Q: The target is an ACT domain-containing protein from a Gemmatimonadota bacterium, possibly just one domain of it, and the binder is an antibody Fv.

Target sequence: MSVPMAYALSLHVDQDLLALGRAIGELRRRNLKVSAITLGPGADAGQARLTVIVDADEGTVEMAMRKLLKVSGVRGAMRELQ

Starting design: VH: QVQLVQSGAEVKKPGSSVKVSCKASGGSLSSFAISWVRQAPGQGLEWMGWISPRLGITNYAQKFQGRVIITADESSNTAYMELNSLKSEDTAVYYCAKYNIDGVFRGGGILLNSMDIWGQGTMVTVSS VL: DIVLTQTPLSLPVSLGDQASISCRSSQSLVNVFGETFLHWYLQKPGQSPKLLIYKVSNRFSGVPDRFSGSGSGTDFTLKISRVEAEDLGVYFCSQTSDGNLVTFGAGTKLELK

Computed backbone of the complex, before any changes:
């Protein structure tokens, strides 16, 4: 069993409420323990950076990233161990 | 602990090919990307390409496109680099190194982190 | 393609000196996440390269705190506060911010005067 750790999960996502809602919904479906959510401007026009601090093992985070990338409006995902 | 162990030194004639192996232990080859980097005597590091076995993606430096073939065998947990049409300037130490994949993009791009584990190197000498 | 230019190419020091090595990128290394994937490696004589610093300023496990990395955009610096004998060798900067492509600087040889 992997040990849960704190990860910053960052999404490059369309800057609209439907896309943001779909991304958050996928995180909810994963039943991830979330301690923080930050929304900021993205590097590209019409895009946002959604960062979520999650407490989960690496495998769970990796699976979440792959599923999030399939969500309409999510263009990229990365993780960083906190 | 992931470790990368490479095949032994080789002496080759010009025009021939070499295939260097890189066996992973302490972790599955499918969990990361493998890079190949060479270093001619007294020279710097030169990136050749990488493979992500799980994603089925390879990427080659333009200088080596058409001469290098990077493959992986998940059943033996081993990556390979084959360099064809060898010349004397291909004399170098060849390293494999592992990346962690930090991110992914829609459309197939990959965000690679640093090369945290390196193999011991394989000396390939190309001489008549 | 991204070019990394290291200066100096050779850096003679005495033990105990502070050392500073520069790496300049031909274009910004900031990606769409606002992250910068610029890394530093040390190759000691007769050894494989080893990771020192990843993502500009993060020390890899086991790397002493006398090593620090800094910079942003196109200009990056590796500093060693007090050079020790085990720090001698060739330092390389490298980038992985260009998505699928990897670039190395030419290297900086840290050597005794």
């Amino acid at each position: 069993m992997s040990v849960p750790m704190a990860y910053a999960l960052s999404l490059h996502v369309d800057q609209d409420l439907l896309a943001l809602g779909r991304a958050i919904g996928e995180l909810r479906r994963r039943n991830l323990k979330v301690s923080a959510i930050t929304l900021g401007p993205g590097a590209d026009a019409g895009q946002a950076r959604l960062t979520v601090i999650v407490d989960a093992d690496e495998g769970t985070v990796e699976m979440a990233m792959r599923k999030l990338l399939k969500v309409s409006g999510v263009r990229g995902a990365m993780r960083e161990l906190q | 602990q992931v470790q990368l162990v490479q095949s032994g030194a080789e002496v080759k004639k010009p025009g021939s090919s070499v295939k260097v192996s890189c066996k992973a232990s302490g972790g599955s080859l499918s969990s990361f990307a493998i890079s190949w980097v060479r270093q001619a005597p007294g020279q710097g590091l030169e990136w050749m390409g990488w493979i992500s076995p799980r994603l089925g993606i390879t990427n080659y430096a333009q200088k080596f496109q058409g001469r290098v073939i990077i493959t992986a065998d998940e059943s033996s947990n081993t990556a390979y680099m084959e360099l064809n049409s060898l010349k004397s300037e291909d004399t170098a130490v060849y390293y494999c190194a592992k990346y962690n994949i930090d991110g992914v993009f829609r459309g197939g791009g990959i965000l690679l982190n640093s090369m945290d584990i390196w193999g011991q190197g394989t000396m390939v000498t190309v001489s008549s | 393609d991204i070019v990394l230019t290291q200066t100096p190419l050779s850096l003679p020091v005495s033990l105990g000196d502070q050392a500073s090595i520069s790496c300049r990128s031909s274009q910004s290394l900031v990606n769409v996440f606002g992250e910068t994937f610029l890394h530093w490696y040390l190759q000691k004589p007769g050894q494989s390269p080893k990771l020192l610093i990843y993502k500009v300023s993060n020390r890899f496990s086991g790397v002493p705190d006398r090593f620090s990395g800094s910079g942003s955009g196109t200009d990056f610096t590796l500093k060693i506060s007090r050079v020790e004998a085990e720090d001698l060798g060739v330092y390389f900067c490298s980038q992985t911010s260009d998505g699928n492509l990897v670039t190395f600087g030419a290297g900086t040889k840290l050597e005794l005067k």

How does this design sit on the target?

A: Every structure and binding effect here is a computational prediction, not a laboratory measurement. Residues are numbered sequentially along each chain, not by an antibody scheme.

CDR-H3 runs alongside a target strand, with VH Asp102, Val104 and Arg106 pairing backbone to backbone with the target's Arg79, Ala77 and Arg75. In CDR-L1, VL Phe33 lies across the target's sheet. Salt bridges join VH Arg54, VL Glu35 and VL Lys55 to the target's Glu62, Arg49 and Glu80, respectively.

Q: Taking this design as the incumbent, does VL Val32Glu leave the target bound more firmly?

A: No, far less firmly, by prediction. This CDR-L1 valine rests against the target's His12 and Ala43. With glutamate, the candidate has no reliable placement on the target, so its contacts are unknown. A likely cause is that a small nonpolar contact now has to accommodate a charge, with the target's acidic Asp44 nearby.

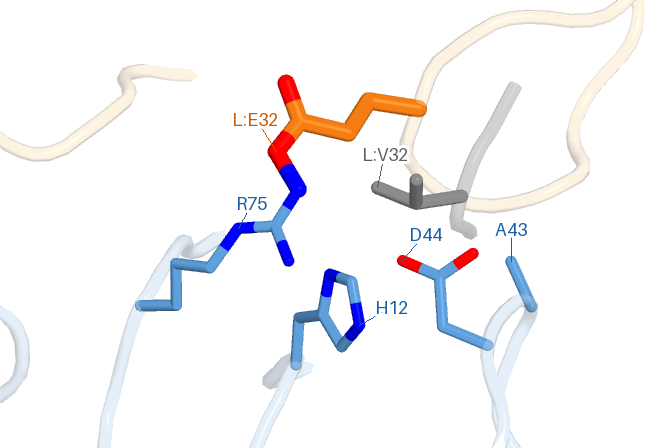
VL Val32Glu near the target's His12, Ala43, Asp44 and Arg75, with the old side chain gray, the new one orange and target residues blue. These views use one predicted model apiece and draw its polar contacts as dashes; the description keeps to bonds found in a majority of the models.

Q: Does VL Lys55Phe improve binding?

A: No, it makes predicted binding far worse. The lysine, in CDR-L2, forms a salt bridge with the target's Glu80. A phenyl ring offers a carboxylate neither charge nor a hydrogen-bond donor, which may explain why no dependable complex emerges.

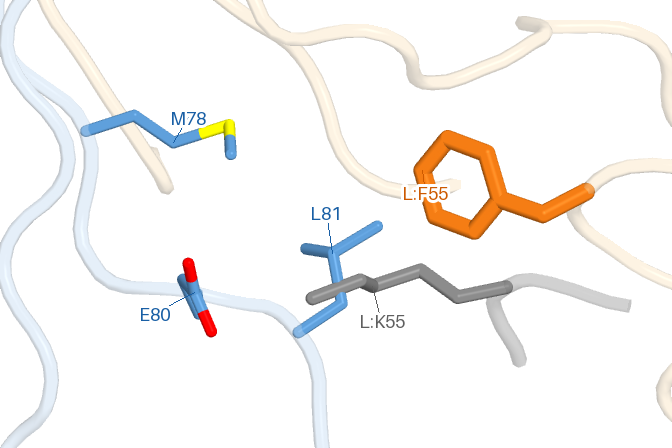
VL Lys55Phe with the target's Met78, Glu80 and Leu81.

Q: Is binding worse or better with VH Arg106Leu?

A: Worse, in the prediction. This CDR-H3 arginine hydrogen-bonds to the backbone of the target's Leu69, Val71 and Val74, where a helix gives way to a loop, and lies against Leu69 and Arg75. The candidate's position on the target is uncertain. Leucine's side chain cannot form polar interactions, so it probably suits this polar spot poorly.

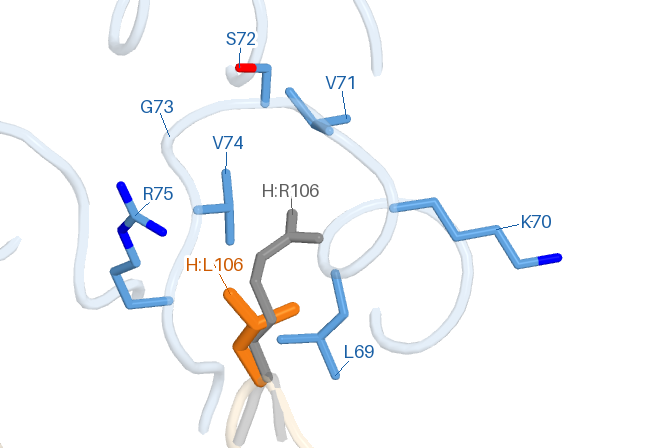
VH Arg106Leu beside the target's stretch from Leu69 to Arg75.

Q: Does VL Phe33Asn strengthen binding?

A: No, modelled binding gets much weaker. The phenylalanine touches the target's Ser10, Leu11 and His12 on one strand and Gly76, Ala77 and Met78 on another, and there is also a backbone hydrogen bond to Arg49. No trustworthy arrangement is found with asparagine. Being small and polar, it presumably leaves much of that surface uncovered.

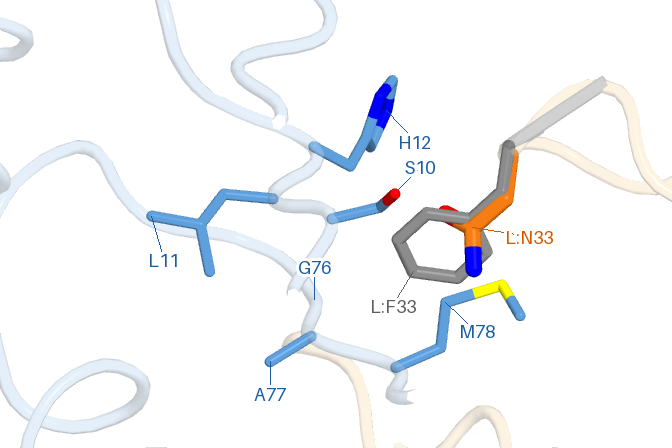
VL Phe33Asn, overlaid on the earlier design's placement, with the target's Ser10 to His12 and Gly76 to Met78.

Q: What does VL Phe33Trp do to affinity?

A: It sharply reduces predicted affinity, and again the binder's placement is unresolved. Tryptophan is aromatic too, but its double ring may be too large for the space over the target's Gly76. With both a smaller polar residue and a larger aromatic one losing, the site seems to favor phenylalanine's particular size and shape.

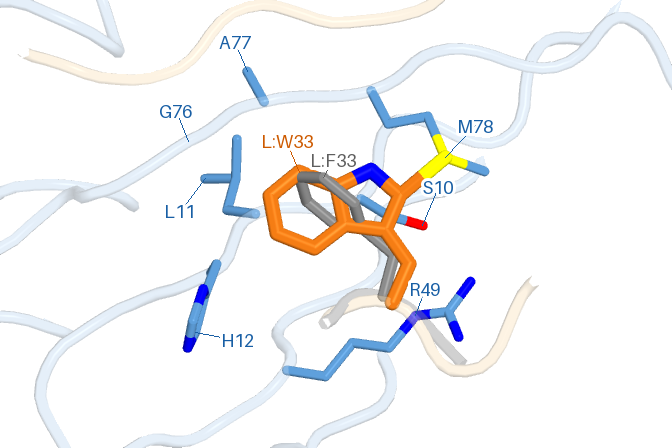
VL Phe33Trp among the target's Ser10 to His12, Arg49 and Gly76 to Met78.

Q: Does VH Leu55Tyr hold the target more firmly than the incumbent does?

A: Yes, more firmly, as computed. The leucine, in CDR-H2, has no lasting contact with the target. Tyrosine reaches the target's helix, hydrogen-bonding to Glu62 and leaning on Arg66, while neighboring VH Arg54 also settles against Glu62. A hydroxyl for the carboxylate and a flat ring for the arginine plausibly make a good match to this charged surface. This candidate becomes the incumbent.

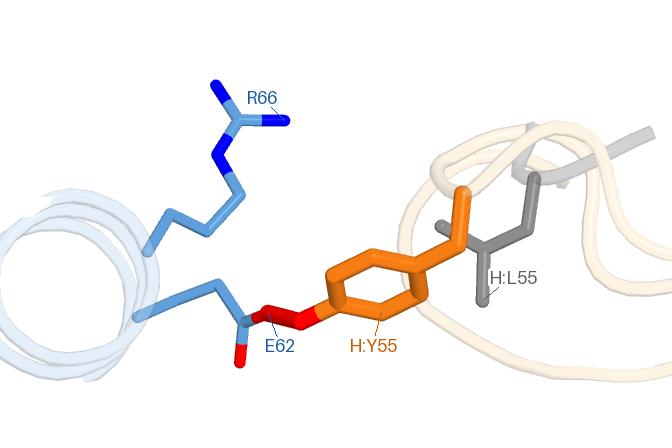
VH Leu55Tyr with the target's Glu62 and Arg66.

Q: Is binding improved by VH Asp102Gly?

A: No, it is predicted to be far worse. The aspartate pairs with the target's Arg79 through the backbone, and the glycine version yields no convincing complex. Glycine has the same backbone groups, so that contact alone does not explain the loss. Its flexibility may loosen CDR-H3, or the aspartate's charge may help near the arginine.

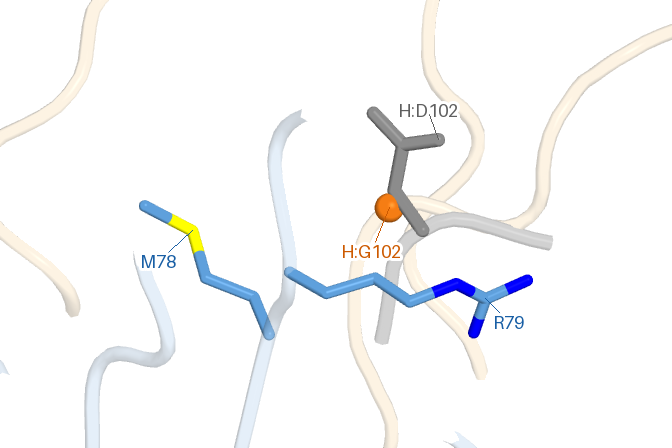
VH Asp102Gly next to the target's Met78 and Arg79.

Q: With VL Glu35Lys, is binding worse or better?

A: Better, according to the prediction. In the incumbent, this CDR-L1 glutamate touches the target's Met78 and sits near the like-charged Glu80, and its starting salt bridge with Arg49 is no longer seen. Lysine keeps the Met78 contact and forms a salt bridge with Glu80, while VL Val32 gains a backbone hydrogen bond to the target's Arg49. Turning repulsion into attraction is the likely benefit. The new incumbent carries this mutation along with VH Leu55Tyr.

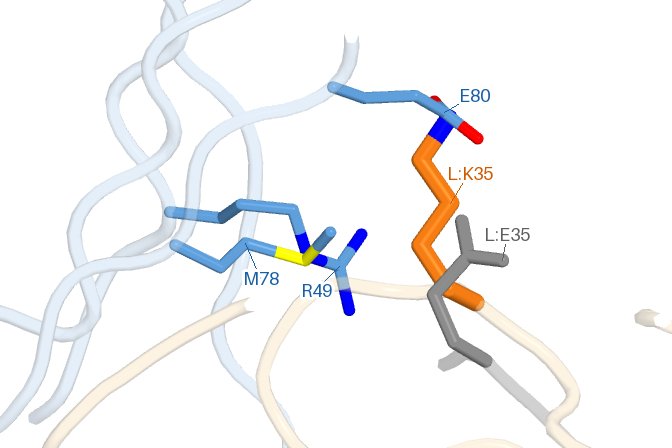
VL Glu35Lys with the target's Arg49, Met78 and Glu80.

Q: Does VH Val104Phe make binding stronger?

A: Yes, it strengthens modelled binding. Valine at this CDR-H3 position touches the target's Leu69 and pairs with the backbone of Ala77. Phenylalanine keeps both interactions and extends along the helix to Glu62 and Met65. The hydrogen bond between VL Val32 and the target's Arg49 disappears, but covering more of the nonpolar surface between helix and strand seems to outweigh that. The mutation joins the other two in the incumbent.

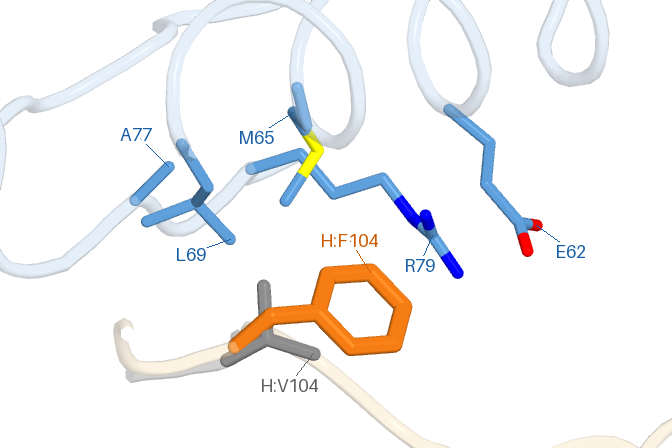
VH Val104Phe with the target's Glu62, Met65, Leu69, Ala77 and Arg79.

Q: How does VH Gly107Asp affect affinity?

A: It leaves predicted affinity about where it is. Although this position is in CDR-H3, neither glycine nor aspartate keeps in touch with the target, so the added charge apparently has no partner there. The incumbent stays.

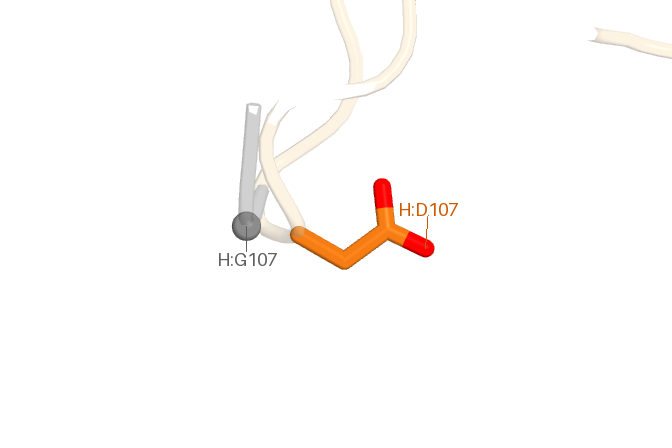
VH Gly107Asp, with no target residue close enough to be drawn.

Q: Is the target bound more firmly with VL Lys55His?

A: No, the prediction has it bound less firmly. The salt bridge with the target's Glu80 goes, and histidine makes no consistent contact in its place. It is shorter than lysine and mostly uncharged at neutral pH. Together with the phenylalanine result, this suggests that the position needs a positive charge with enough reach, even with VL Lys35 also serving Glu80.

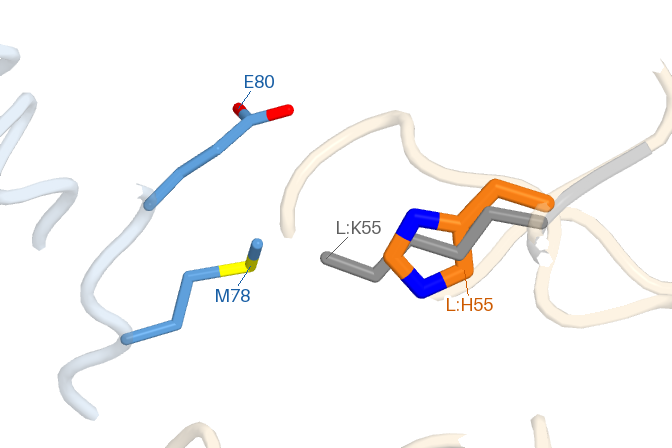
VL Lys55His near the target's Met78 and Glu80.

Q: Does VH Arg106Glu improve binding?

A: No, it is roughly neutral in the prediction, and the incumbent stays. The hydrogen bonds to the backbone of the target's Leu69, Val71 and Val74 are lost. Glutamate, however, still lies against Arg75 and pairs with its backbone, and it adds a salt bridge to that residue. One polar interaction seems to substitute for another, an option leucine lacks, though leucine is judged against an earlier incumbent.

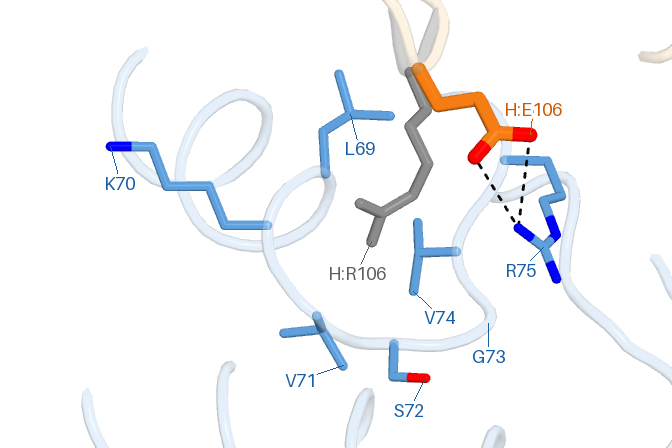
VH Arg106Glu beside the target's residues Leu69 through Arg75.

Q: Is binding worse or better with VL Asn100Gly?

A: Neither; computed binding is essentially unchanged. This CDR-L3 position has no persistent target contact with either residue, so removing the side chain appears to cost the interface nothing. The mutation is not kept.

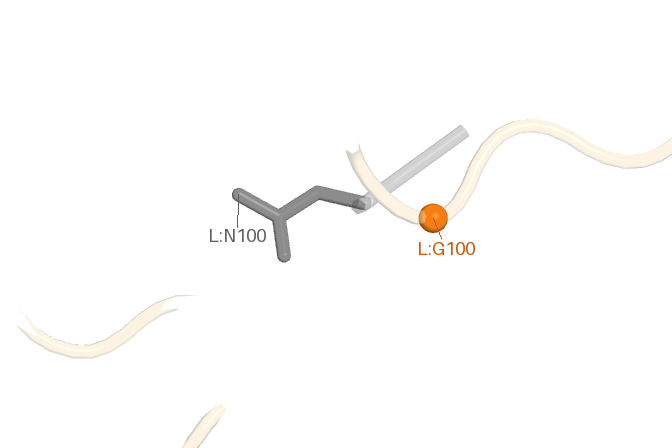
VL Asn100Gly, with no target residue near enough to show.

Q: Does VL Val102Ile strengthen binding?

A: No, predicted binding stays about the same. Isoleucine adds one carbon at another CDR-L3 position, but like valine it does not engage the target. The incumbent keeps valine.

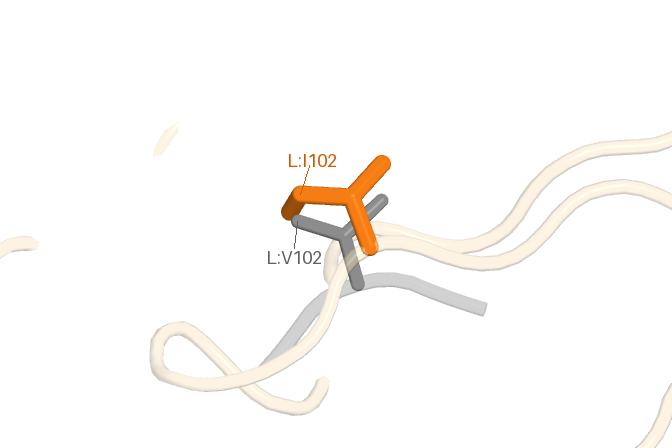
VL Val102Ile, without any target residue in drawing range.

Q: What does VH Asn100Pro do to affinity?

A: It leaves the expected affinity much as it is. Neither residue makes regular contact with the target from this spot early in CDR-H3. Proline restricts the backbone, which the loop seems to tolerate without benefit, so the incumbent stands.

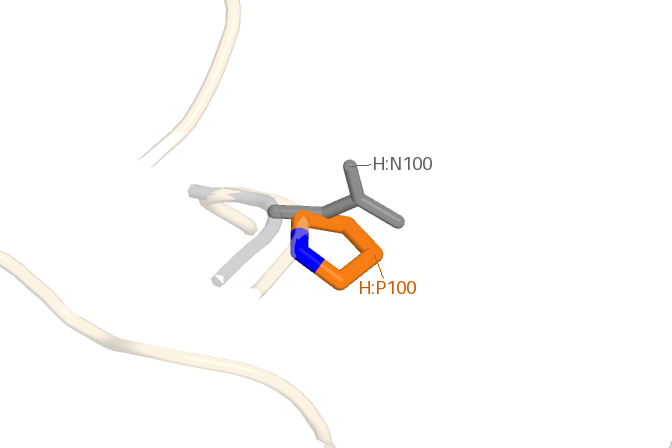
VH Asn100Pro, with no target residue close enough to appear.

Q: Does VL Thr96Val give a firmer hold than the incumbent has?

A: No, the modelled hold is about as firm. Swapping a hydroxyl for a methyl group in CDR-L3 creates no direct target contact. Elsewhere, VL Lys35 nestles against the target's Glu80, already its salt-bridge partner, but this brings no clear gain and the candidate is set aside.

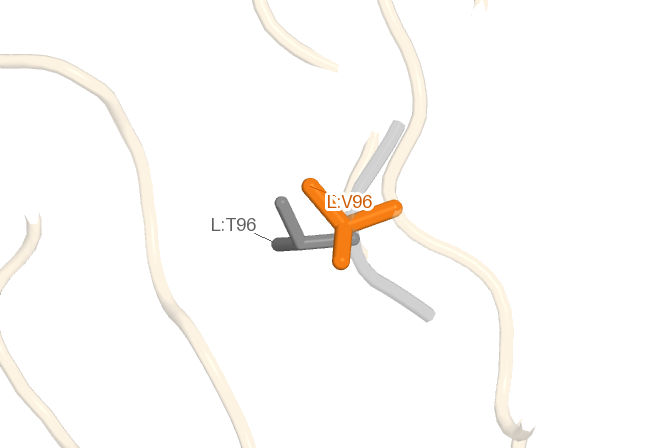
VL Thr96Val, with no target residue nearby to draw.

Q: Does binding improve with VH Arg54His?

A: No, the predicted effect is roughly neutral. This CDR-H2 arginine forms a salt bridge with the target's Glu62 but also sits close to the positive Arg66. Histidine engages neither, so an attraction and a repulsion disappear together and may roughly cancel. The incumbent is retained.

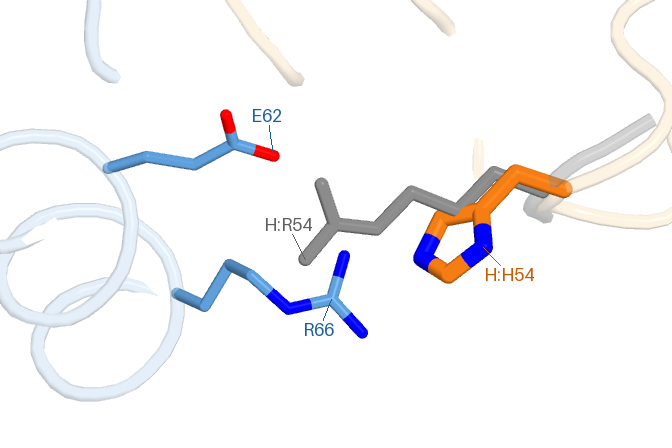
VH Arg54His with the target's Glu62 and Arg66.

Q: And is binding worse or better with VH Arg54Gly?

A: Neither; it is about unchanged in the prediction. Glycine likewise gives up both the salt bridge to the target's Glu62 and the repulsion from Arg66. That even removing the side chain makes little difference suggests the arginine contributes little overall, at least with VH Tyr55 beside it. The incumbent stays.

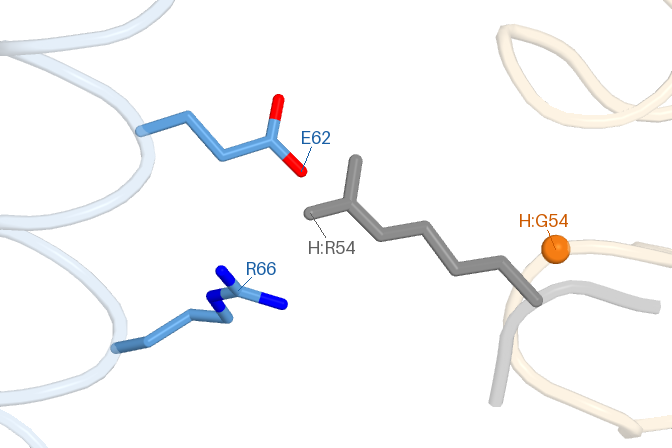
VH Arg54Gly near the target's Glu62 and Arg66.

Q: Which design comes out best overall?

A: The one with VH Leu55Tyr/Val104Phe and VL Glu35Lys. It is predicted to bind far better than the starting design, and its interface is modelled with confidence.

Final design: VH: QVQLVQSGAEVKKPGSSVKVSCKASGGSLSSFAISWVRQAPGQGLEWMGWISPRYGITNYAQKFQGRVIITADESSNTAYMELNSLKSEDTAVYYCAKYNIDGFFRGGGILLNSMDIWGQGTMVTVSS VL: DIVLTQTPLSLPVSLGDQASISCRSSQSLVNVFGKTFLHWYLQKPGQSPKLLIYKVSNRFSGVPDRFSGSGSGTDFTLKISRVEAEDLGVYFCSQTSDGNLVTFGAGTKLELK

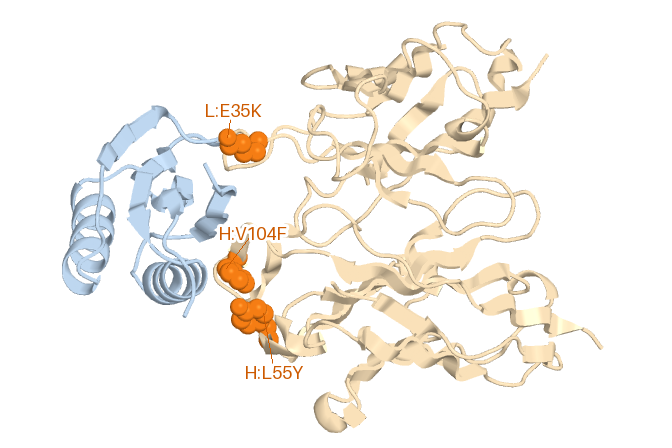
The whole final complex, with the target pale blue, the binder pale orange and the side chains that differ from the start as orange spheres.

Q: What does this target want from a binder?

A: The predictions favor a CDR-H3 that pairs with the backbone of the target's Arg75, Ala77 and Arg79. Along that loop, they favor aspartate over glycine at VH 102, phenylalanine at VH 104 to cover the target's Met65 and Leu69, and a charged side chain at VH 106, where arginine and glutamate do about equally well. Tyrosine at VH 55 extends the interface to the target's Glu62 and Arg66.

On the sheet, they favor phenylalanine at VL 33 with valine beside it at VL 32, and lysines at VL 35 and VL 55 facing the target's Glu80. The target's Met78 is surrounded by VH Leu111 and VL Phe33, Lys35 and Phe37.

They disfavor glutamate at VL 32 or VL 35, asparagine or tryptophan at VL 33, phenylalanine or histidine at VL 55, and leucine at VH 106. The changes at VH 54, where attraction comes paired with repulsion, make little predicted difference, as do those at CDR3 positions that never reach the target.